# A helical minibinder against a bacterial DUF1993 protein

The starting design is a 75-residue minibinder that lays two helices against its target, a bacterial DUF1993 domain-containing protein. Helix 1 runs across a largely aromatic surface, while helix 2 covers the neighboring strands and the target's N-terminus.

Target sequence: MALFRSAFTAGARRVGLARGEGRTLAVVIGFVEKVRVWCEEEGLSLDDVVASQLHDDMFPFHFQIVSASHHSLGALRSVQTGEFSPPPKMELDFAGLQSLVAEARSGLTDFPPDVVNGFEGGEVVFKLGGQSMLFAAEGFLLTFSLPNFYFYTVTAYDILRFKGAPIGKRDFLGPLKLKG

Starting design: SDKFIDEYELMMLEEVIFFLEVPVERGNEDDDEEIEEILQAVYNYAKESGNDKYVEEVEKLKKKLEEKIEKRKKS

Here is the predicted structure of the unmutated complex.
Amino acid sequence: MALFRSAFTAGARRVGLARGEGRTLAVVIGFVEKVRVWCEEEGLSLDDVVASQLHDDMFPFHFQIVSASHHSLGALRSVQTGEFSPPPKMELDFAGLQSLVAEARSGLTDFPPDVVNGFEGGEVVFKLGGQSMLFAAEGFLLTFSLPNFYFYTVTAYDILRFKGAPIGKRDFLGPLKLKG
Amino acid sequence: SDKFIDEYELMMLEEVIFFLEVPVERGNEDDDEEIEEILQAVYNYAKESGNDKYVEEVEKLKKKLEEKIEKRKKS
Repeated sequence: MALFRSAFTAGARRVGLARGEGRTLAVVIGFVEKVRVWCEEEGLSLDDVVASQLHDDMFPFHFQIVSASHHSLGALRSVQTGEFSPPPKMELDFAGLQSLVAEARSGLTDFPPDVVNGFEGGEVVFKLGGQSMLFAAEGFLLTFSLPNFYFYTVTAYDILRFKGAPIGKRDFLGPLKLKG
Repeated sequence: SDKFIDEYELMMLEEVIFFLEVPVERGNEDDDEEIEEILQAVYNYAKESGNDKYVEEVEKLKKKLEEKIEKRKKS
């Protein structure tokens, strides 16, 4: 039996979960590029940025970016295949992380609202070590993966801001305008 | 014998444990069996990882759910 199979509504799937994640990844691309330019101008090491942490017991910027990609494109692809598991261990430099976010944003275009709506009633198996856990696809995407996605993207922003990068909340919110 | 657990696996164990706190506390009986199955899976993995902190956290959640199930009674 899948957790939360009977509890969820059409809300986020109708608005386009992938579109919202794609917009957030676009602003991440933007502020990460600002930081790249800042490091170049100030003579700062991009490798140091990749390894930067907010606290000794928090994972570095590299981890936050990989995990944000995994909890966006990775999660949607996993519902498609039926299995979600931790990402493979990666050793990316700053440019590799930029490429990863760009690829994640690009891949989200494969998930327009009608594709995501098609996951209604579906399931995904979360595999962790030798253990398997069964989730309803909507519950997995909306209540498990999406909150983690925002945690990792915000943490990525905060690491850069804490390091002294010239970015502010406006860079995270982006050019937001309502549409009809 | 030797289990390697990397930072992504450990964080995802934590993500599932934290995710389950609200359903255990505030969930309805329709999900009890699924929550118990997932709690057992994360318990097994926490034991395999050797992380006593997460084993204790899952044990607390399992106990809370057991108490709620007992209070609900089917008759």

Nothing here was measured: every structure and outcome is a computed prediction. Each trial alters the current lead, initially the starting design, and substitutions always refer to binder residues.

## The polar site and the flanks of both helices

Trial 1 makes E15A/D31I. Binder E15 hydrogen-bonds to target H71 and Y152, and D31 touches target L3. The predicted effect on binding is strongly unfavorable, and the variant cannot be placed reliably. Alanine cannot make those hydrogen bonds, a plausible cause, though D31I may contribute.

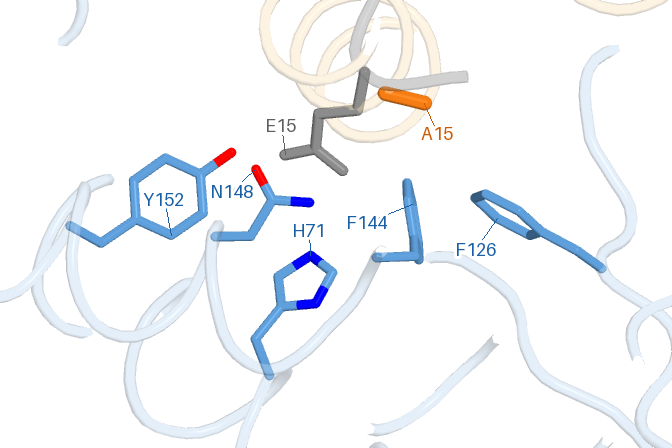
E15A is shown near target H71, F144 and Y152, with the old side chain gray, the new one orange and target residues blue. Each close-up shows one of several predicted models, with close polar atoms joined by dashes; the text follows the consensus of the predictions, so the two can differ.

Trial 2 combines E9P/M11L/A41E/Y45F. The original residues meet target P86, F59/F63, Q131/M133 and L128/G129, respectively. Affinity is expected to fall sharply, and no dependable pose emerges. Proline may disturb helix 1, and glutamate may crowd the space alanine occupied, but the effects cannot be separated.

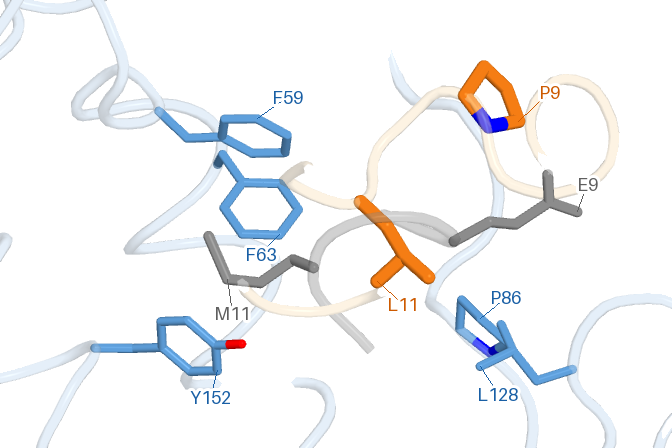
M11L and E9P are shown with target F59, F63 and P86.

Trial 3 makes M12I/Y45I. Binder M12 reaches target H70, F84, P86, P87 and F126, while Y45 covers L128 and G129. This binder is predicted to grip worse. I12 gains target L128 but loses H70, P87 and F126, I45 trades G129 for Q131, and binder E7 loses its salt bridge to target K89. Isoleucine branches close to the backbone and may fit either site awkwardly.

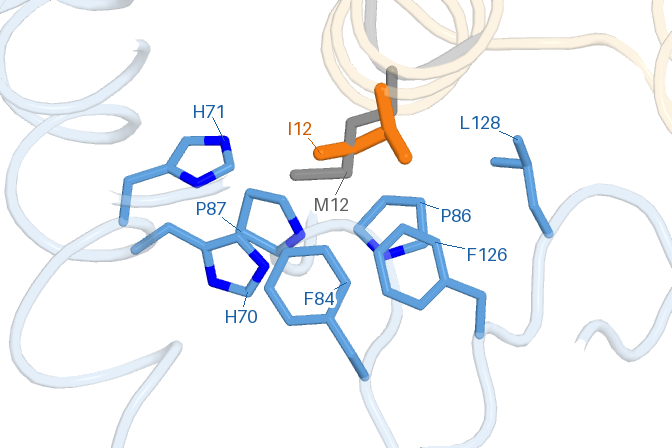
M12I is shown among target H70, F84, P86, F126 and L128.

## Helix 1 and the hydrophobic patches

Trial 4 makes V16L/P23A. Binder V16 sits against target F126 and F144, and P23 grazes target F4. The variant is predicted to bind better and becomes the current lead. L16 keeps both phenylalanines and also reaches target M133 and F135, while A23 remains peripheral. Leucine probably fills this hydrophobic pocket more fully, although removing a proline may also steady the helix. The salt bridge from binder E7 to target K89 disappears here too, so it seems dispensable.

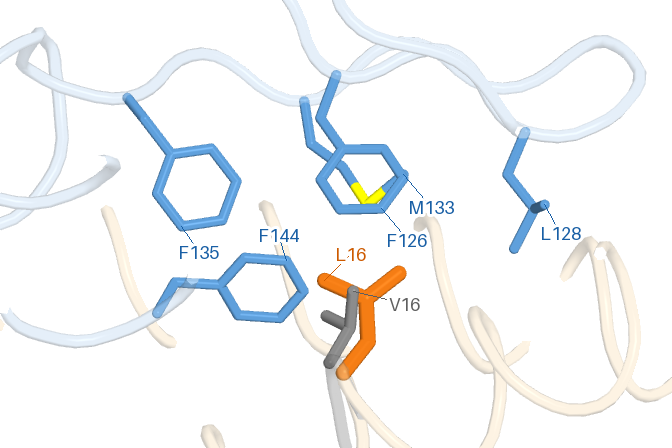
V16L is shown with target F126, M133, F135 and F144.

Trial 5 makes Y8V/I38N. Binder Y8 lies against target F63, V66 and P87, and I38 against L3, M133 and F135. The computed verdict is strongly unfavorable. V8 trades target V66 for P86, and N38 retains only M133. Both helices give up nonpolar surface, which likely leaves their hydrophobic partners poorly covered.

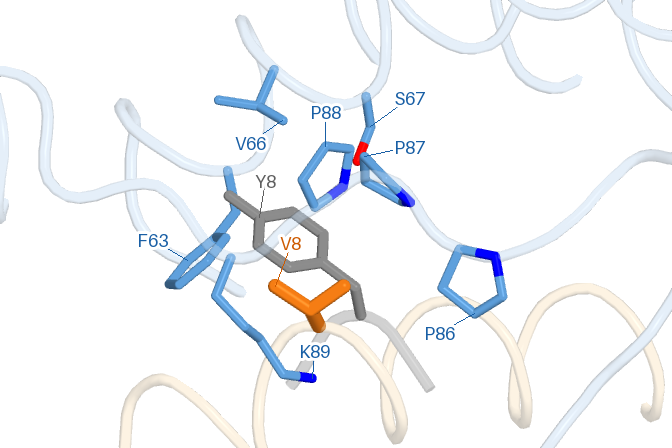
Y8V is shown with target F63, V66, P86 and P87.

Trial 6 makes L16Q/E34G. Binder L16 occupies the pocket just described, and E34 touches target M1 and L3. Affinity is predicted to decrease. The pose shifts: Q16 loses target F135 and F144, G34 holds no lasting contact, and binder E15 packs less closely with target N148 and Y152. A polar amide probably suits the pocket poorly, and glycine may loosen helix 2.

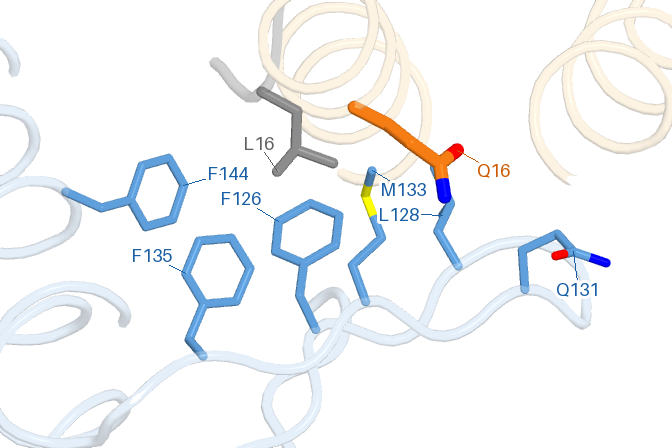
L16Q is shown with target F126, L128, M133, F135 and F144.

## The end of helix 1 near target F59 and K89

Trial 7 makes F4Y/L10M. The binder's F4, in a loop, has no persistent target contact, and L10 only brushes target F59. The modelled grip is about the same, so the current lead stays. Y4 skims target K89, and M10 makes no lasting contact. These conservative substitutions probably lie too far out to matter.

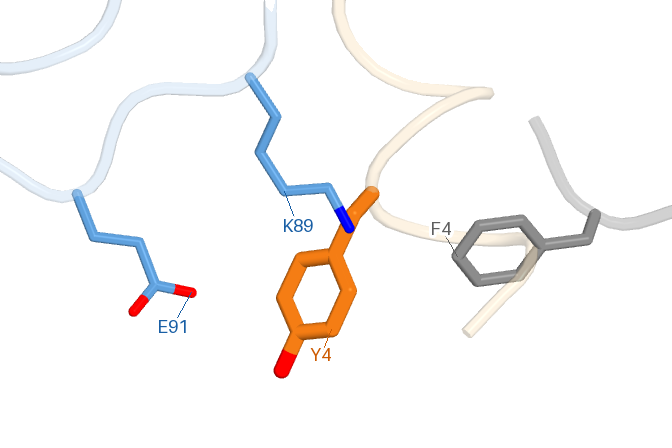
F4Y is shown near target K89 and E91, with the old binder superposed on the new pose.

Trial 8 makes E7L/E34I. Binder E7 rests against target F59 and F63, and E34 against M1 and L3. The variant is predicted to bind far worse. L7 keeps the same partners, but I34 merely brushes target L134, and binder F19 and D31 lose target F4 and L3. Release of the target's N-terminus may contribute, though the contacts do not fully explain so large a drop.

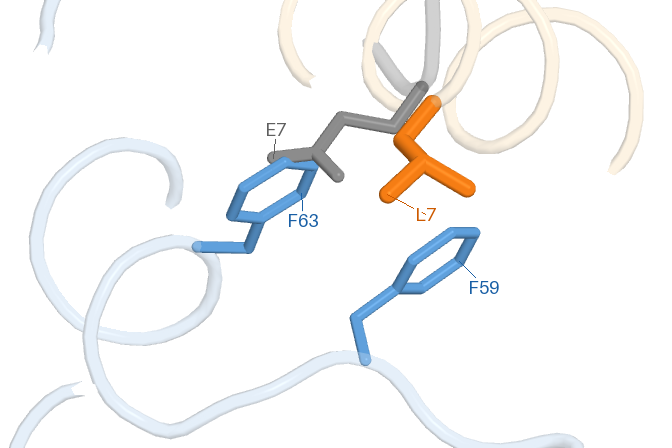
E7L is shown beside target F59 and F63.

## The central pocket and its surroundings

Trial 9 combines L10E/L16D/I35F/V42F. Binder L16 sits among target F126, M133, F135 and F144, while L10, I35 and V42 lightly touch target F59, L3 and M133, respectively. The prediction is strongly unfavorable, with no trustworthy placement. Burying aspartate's charge among nonpolar groups is the likeliest problem, though the new phenylalanines could also crowd the binder's fold.

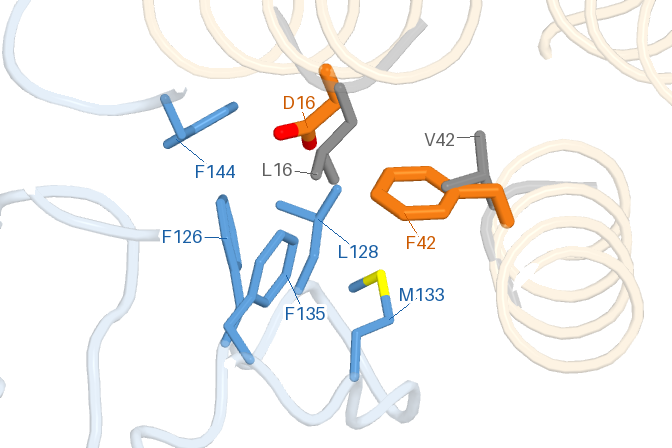
L16D and V42F are shown with target F126, M133, F135 and F144, the variant overlaid on the earlier pose.

Trial 10 makes F19Q/I38W. Binder F19 contacts target F4, F135, T143 and F144, and I38 contacts L3, M133 and F135. Affinity will probably drop steeply. Q19 gains a hydrogen bond to the backbone of target T143 but loses F135, and W38 trades L3 for L134. The new bond may not repay the loss of an aromatic ring, and tryptophan may be too bulky at 38.

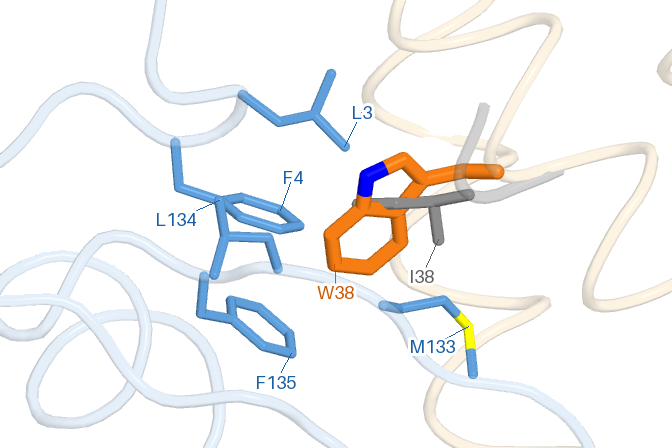
I38W is shown with target L3, M133, L134 and F135.

Trial 11 makes E7I/L16G. Binder E7 lies against target F59 and F63, and L16 fills the central pocket. The predicted grip is far worse, and the binder finds no convincing pose. Glycine would empty the pocket and weaken the helix, although E7I could share the blame.

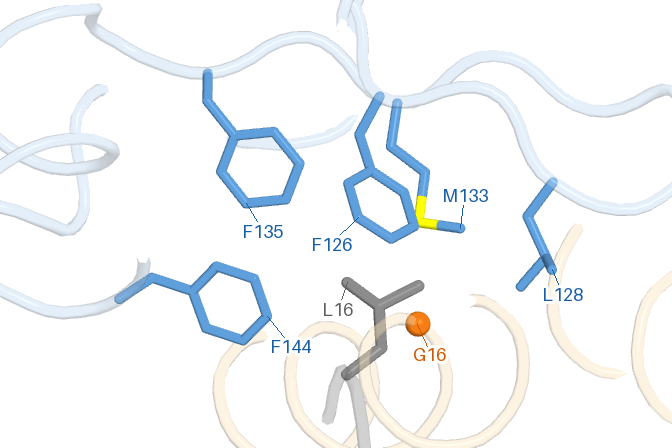
L16G is shown with target F126, M133, F135 and F144.

## Along both helices

Trial 12 combines E9R/M11L/E15Q/A23I. Binder E9 touches target P86 and L128, M11 touches F59, F63 and Y152, E15 hydrogen-bonds to H71 and Y152, and A23 grazes F4. The variant is expected to bind far worse, and its placement is uncertain. Glutamine resembles glutamate in shape but replaces a charged acceptor with a neutral amide, which may upset those bonds. The other substitutions remain suspects, including M11L, which also appeared in trial 2.

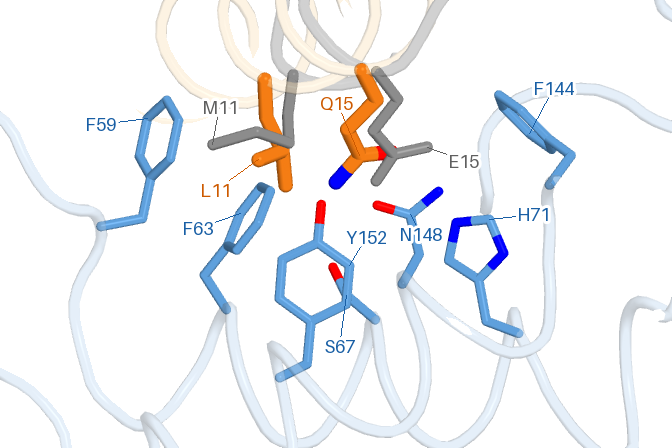
E15Q and M11L are shown with target F59, F63, H71 and Y152, the variant overlaid on the earlier pose.

Trial 13 makes D31L/Y45K. Binder D31 touches target L3, and Y45 covers L128 and G129. The computed call is strongly unfavorable, again without a reliable pose. Lysine may replace the flat ring poorly, or the binder may need aspartate near the start of helix 2, where it often stabilizes a helix.

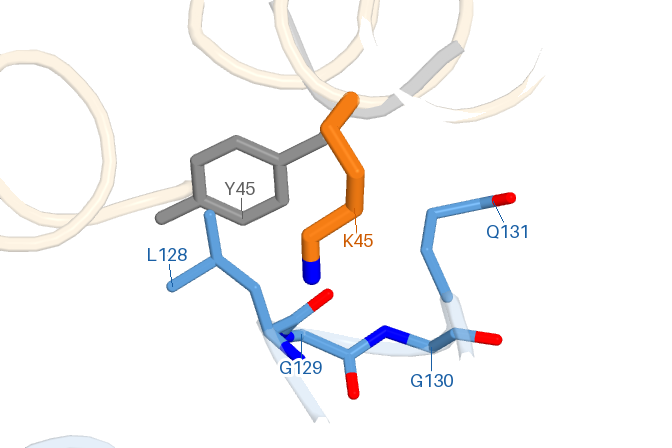
Y45K is shown with target L128, G129 and Q131, the variant overlaid on the earlier pose.

Trial 14 makes F19W/E34Q. Binder F19 lies among target F4, F135, T143 and F144, and E34 touches M1 and L3. Affinity is predicted to increase, and this becomes the current lead. W19 keeps the aromatic contacts with target F135 and F144 and hydrogen-bonds to T143, while Q34 hydrogen-bonds to the backbone of target L134. Both new side chains supply a donor that their predecessors lacked, so either or both could account for the gain.

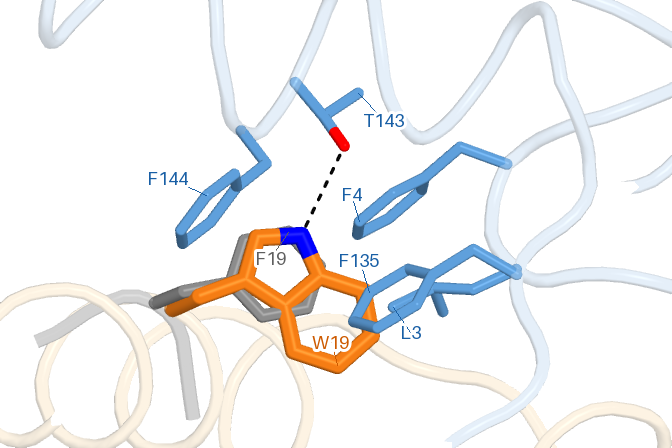
F19W is shown with target L3, F4, F135, T143 and F144.

## The face toward target F59 and F63

Trial 15 combines M11G/M12A/I35L/L61I. Binder M11 contacts target F59, F63 and Y152, and M12 contacts F84, P86 and F126. I35 grazes target L3, and L61, in helix 3, is off the interface. The modelled grip is better, and all these substitutions enter the current lead. G11 only skims target F59 and F63, A12 meets P86, F126 and L128, and neither L35 nor I61 holds a target contact. Binder Y8 gains a hydrogen bond to target H62, and L10 settles against F59. Smaller side chains may let helix 1 seat more snugly, though no substitution is tested alone.

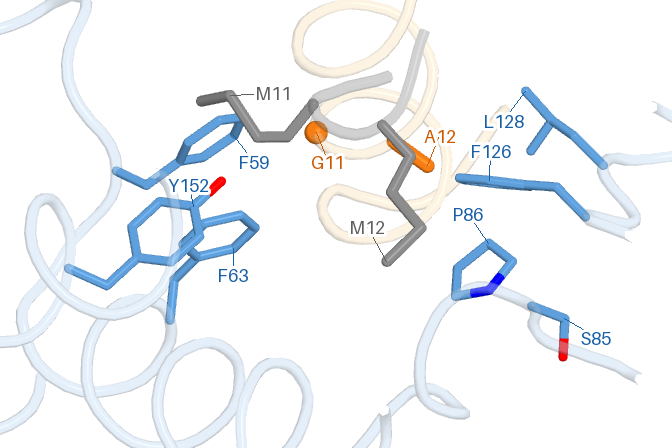
M12A and M11G are shown with target F59, F63, P86, F126 and L128.

Trial 16 makes E14Q/G27A. Binder E14 rests against target F59, and G27 lies in a loop without target contacts. The variant is predicted to bind about as well, and the current lead stays. Q14 touches F59 more lightly and A27 remains clear of the target, suggesting that neither substitution disturbs anything essential.

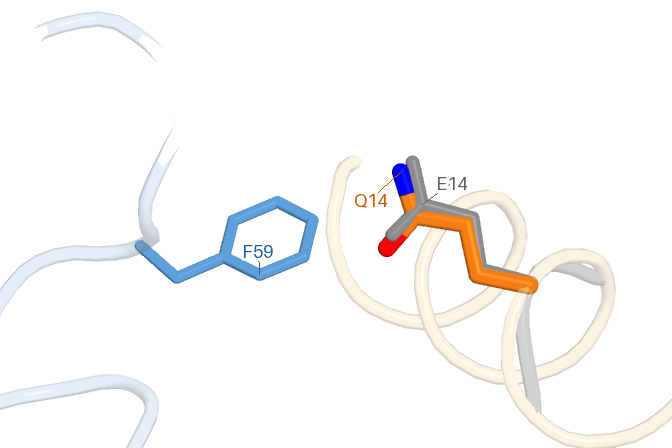
E14Q is shown beside target F59.

## The resulting interface

The best design comes from trial 15 and carries M11G/M12A/V16L/F19W/P23A/E34Q/I35L/L61I. It is predicted to bind far better than the start, with a confidently modelled interface.

Final design: SDKFIDEYELGALEELIFWLEVAVERGNEDDDEQLEEILQAVYNYAKESGNDKYVEEVEKIKKKLEEKIEKRKKS

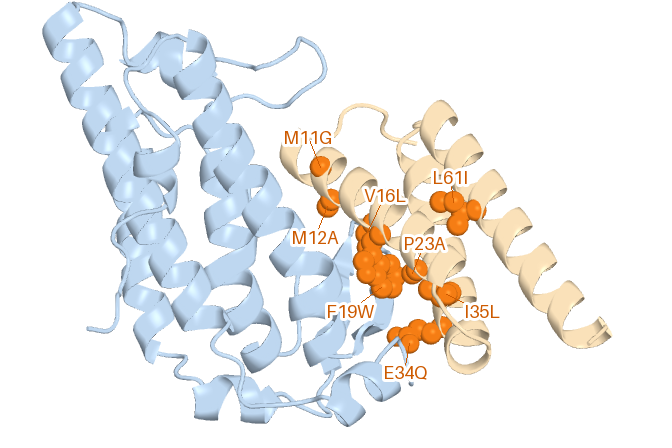
The final complex shows the target in pale blue, the binder in pale orange and the side chains that differ from the start as orange spheres.

Because substitutions always came in groups, preferences at single positions are inferences. The predictions favor a hydrophobic center: leucine at binder position 16 against target F126, M133, F135 and F144, an aromatic residue at 19, preferably tryptophan, and isoleucine at 38 over the target's strands. Around it, they favor hydrogen bonds from binder E15 to target H71 and Y152, Y8 to H62, W19 to T143 and Q34 to the L134 backbone. They also favor small residues at binder positions 11 and 12, and keeping Y45 over target L128 and G129.

The predictions argue against polar residues or glycine at binder position 16, giving up the rings at 8 and 19, polar or very bulky residues at 38, and replacing E15. Adding hydrophobicity indiscriminately also looks unhelpful, since every variant with leucine or isoleucine at 7, 31 or 34 is predicted to bind far worse.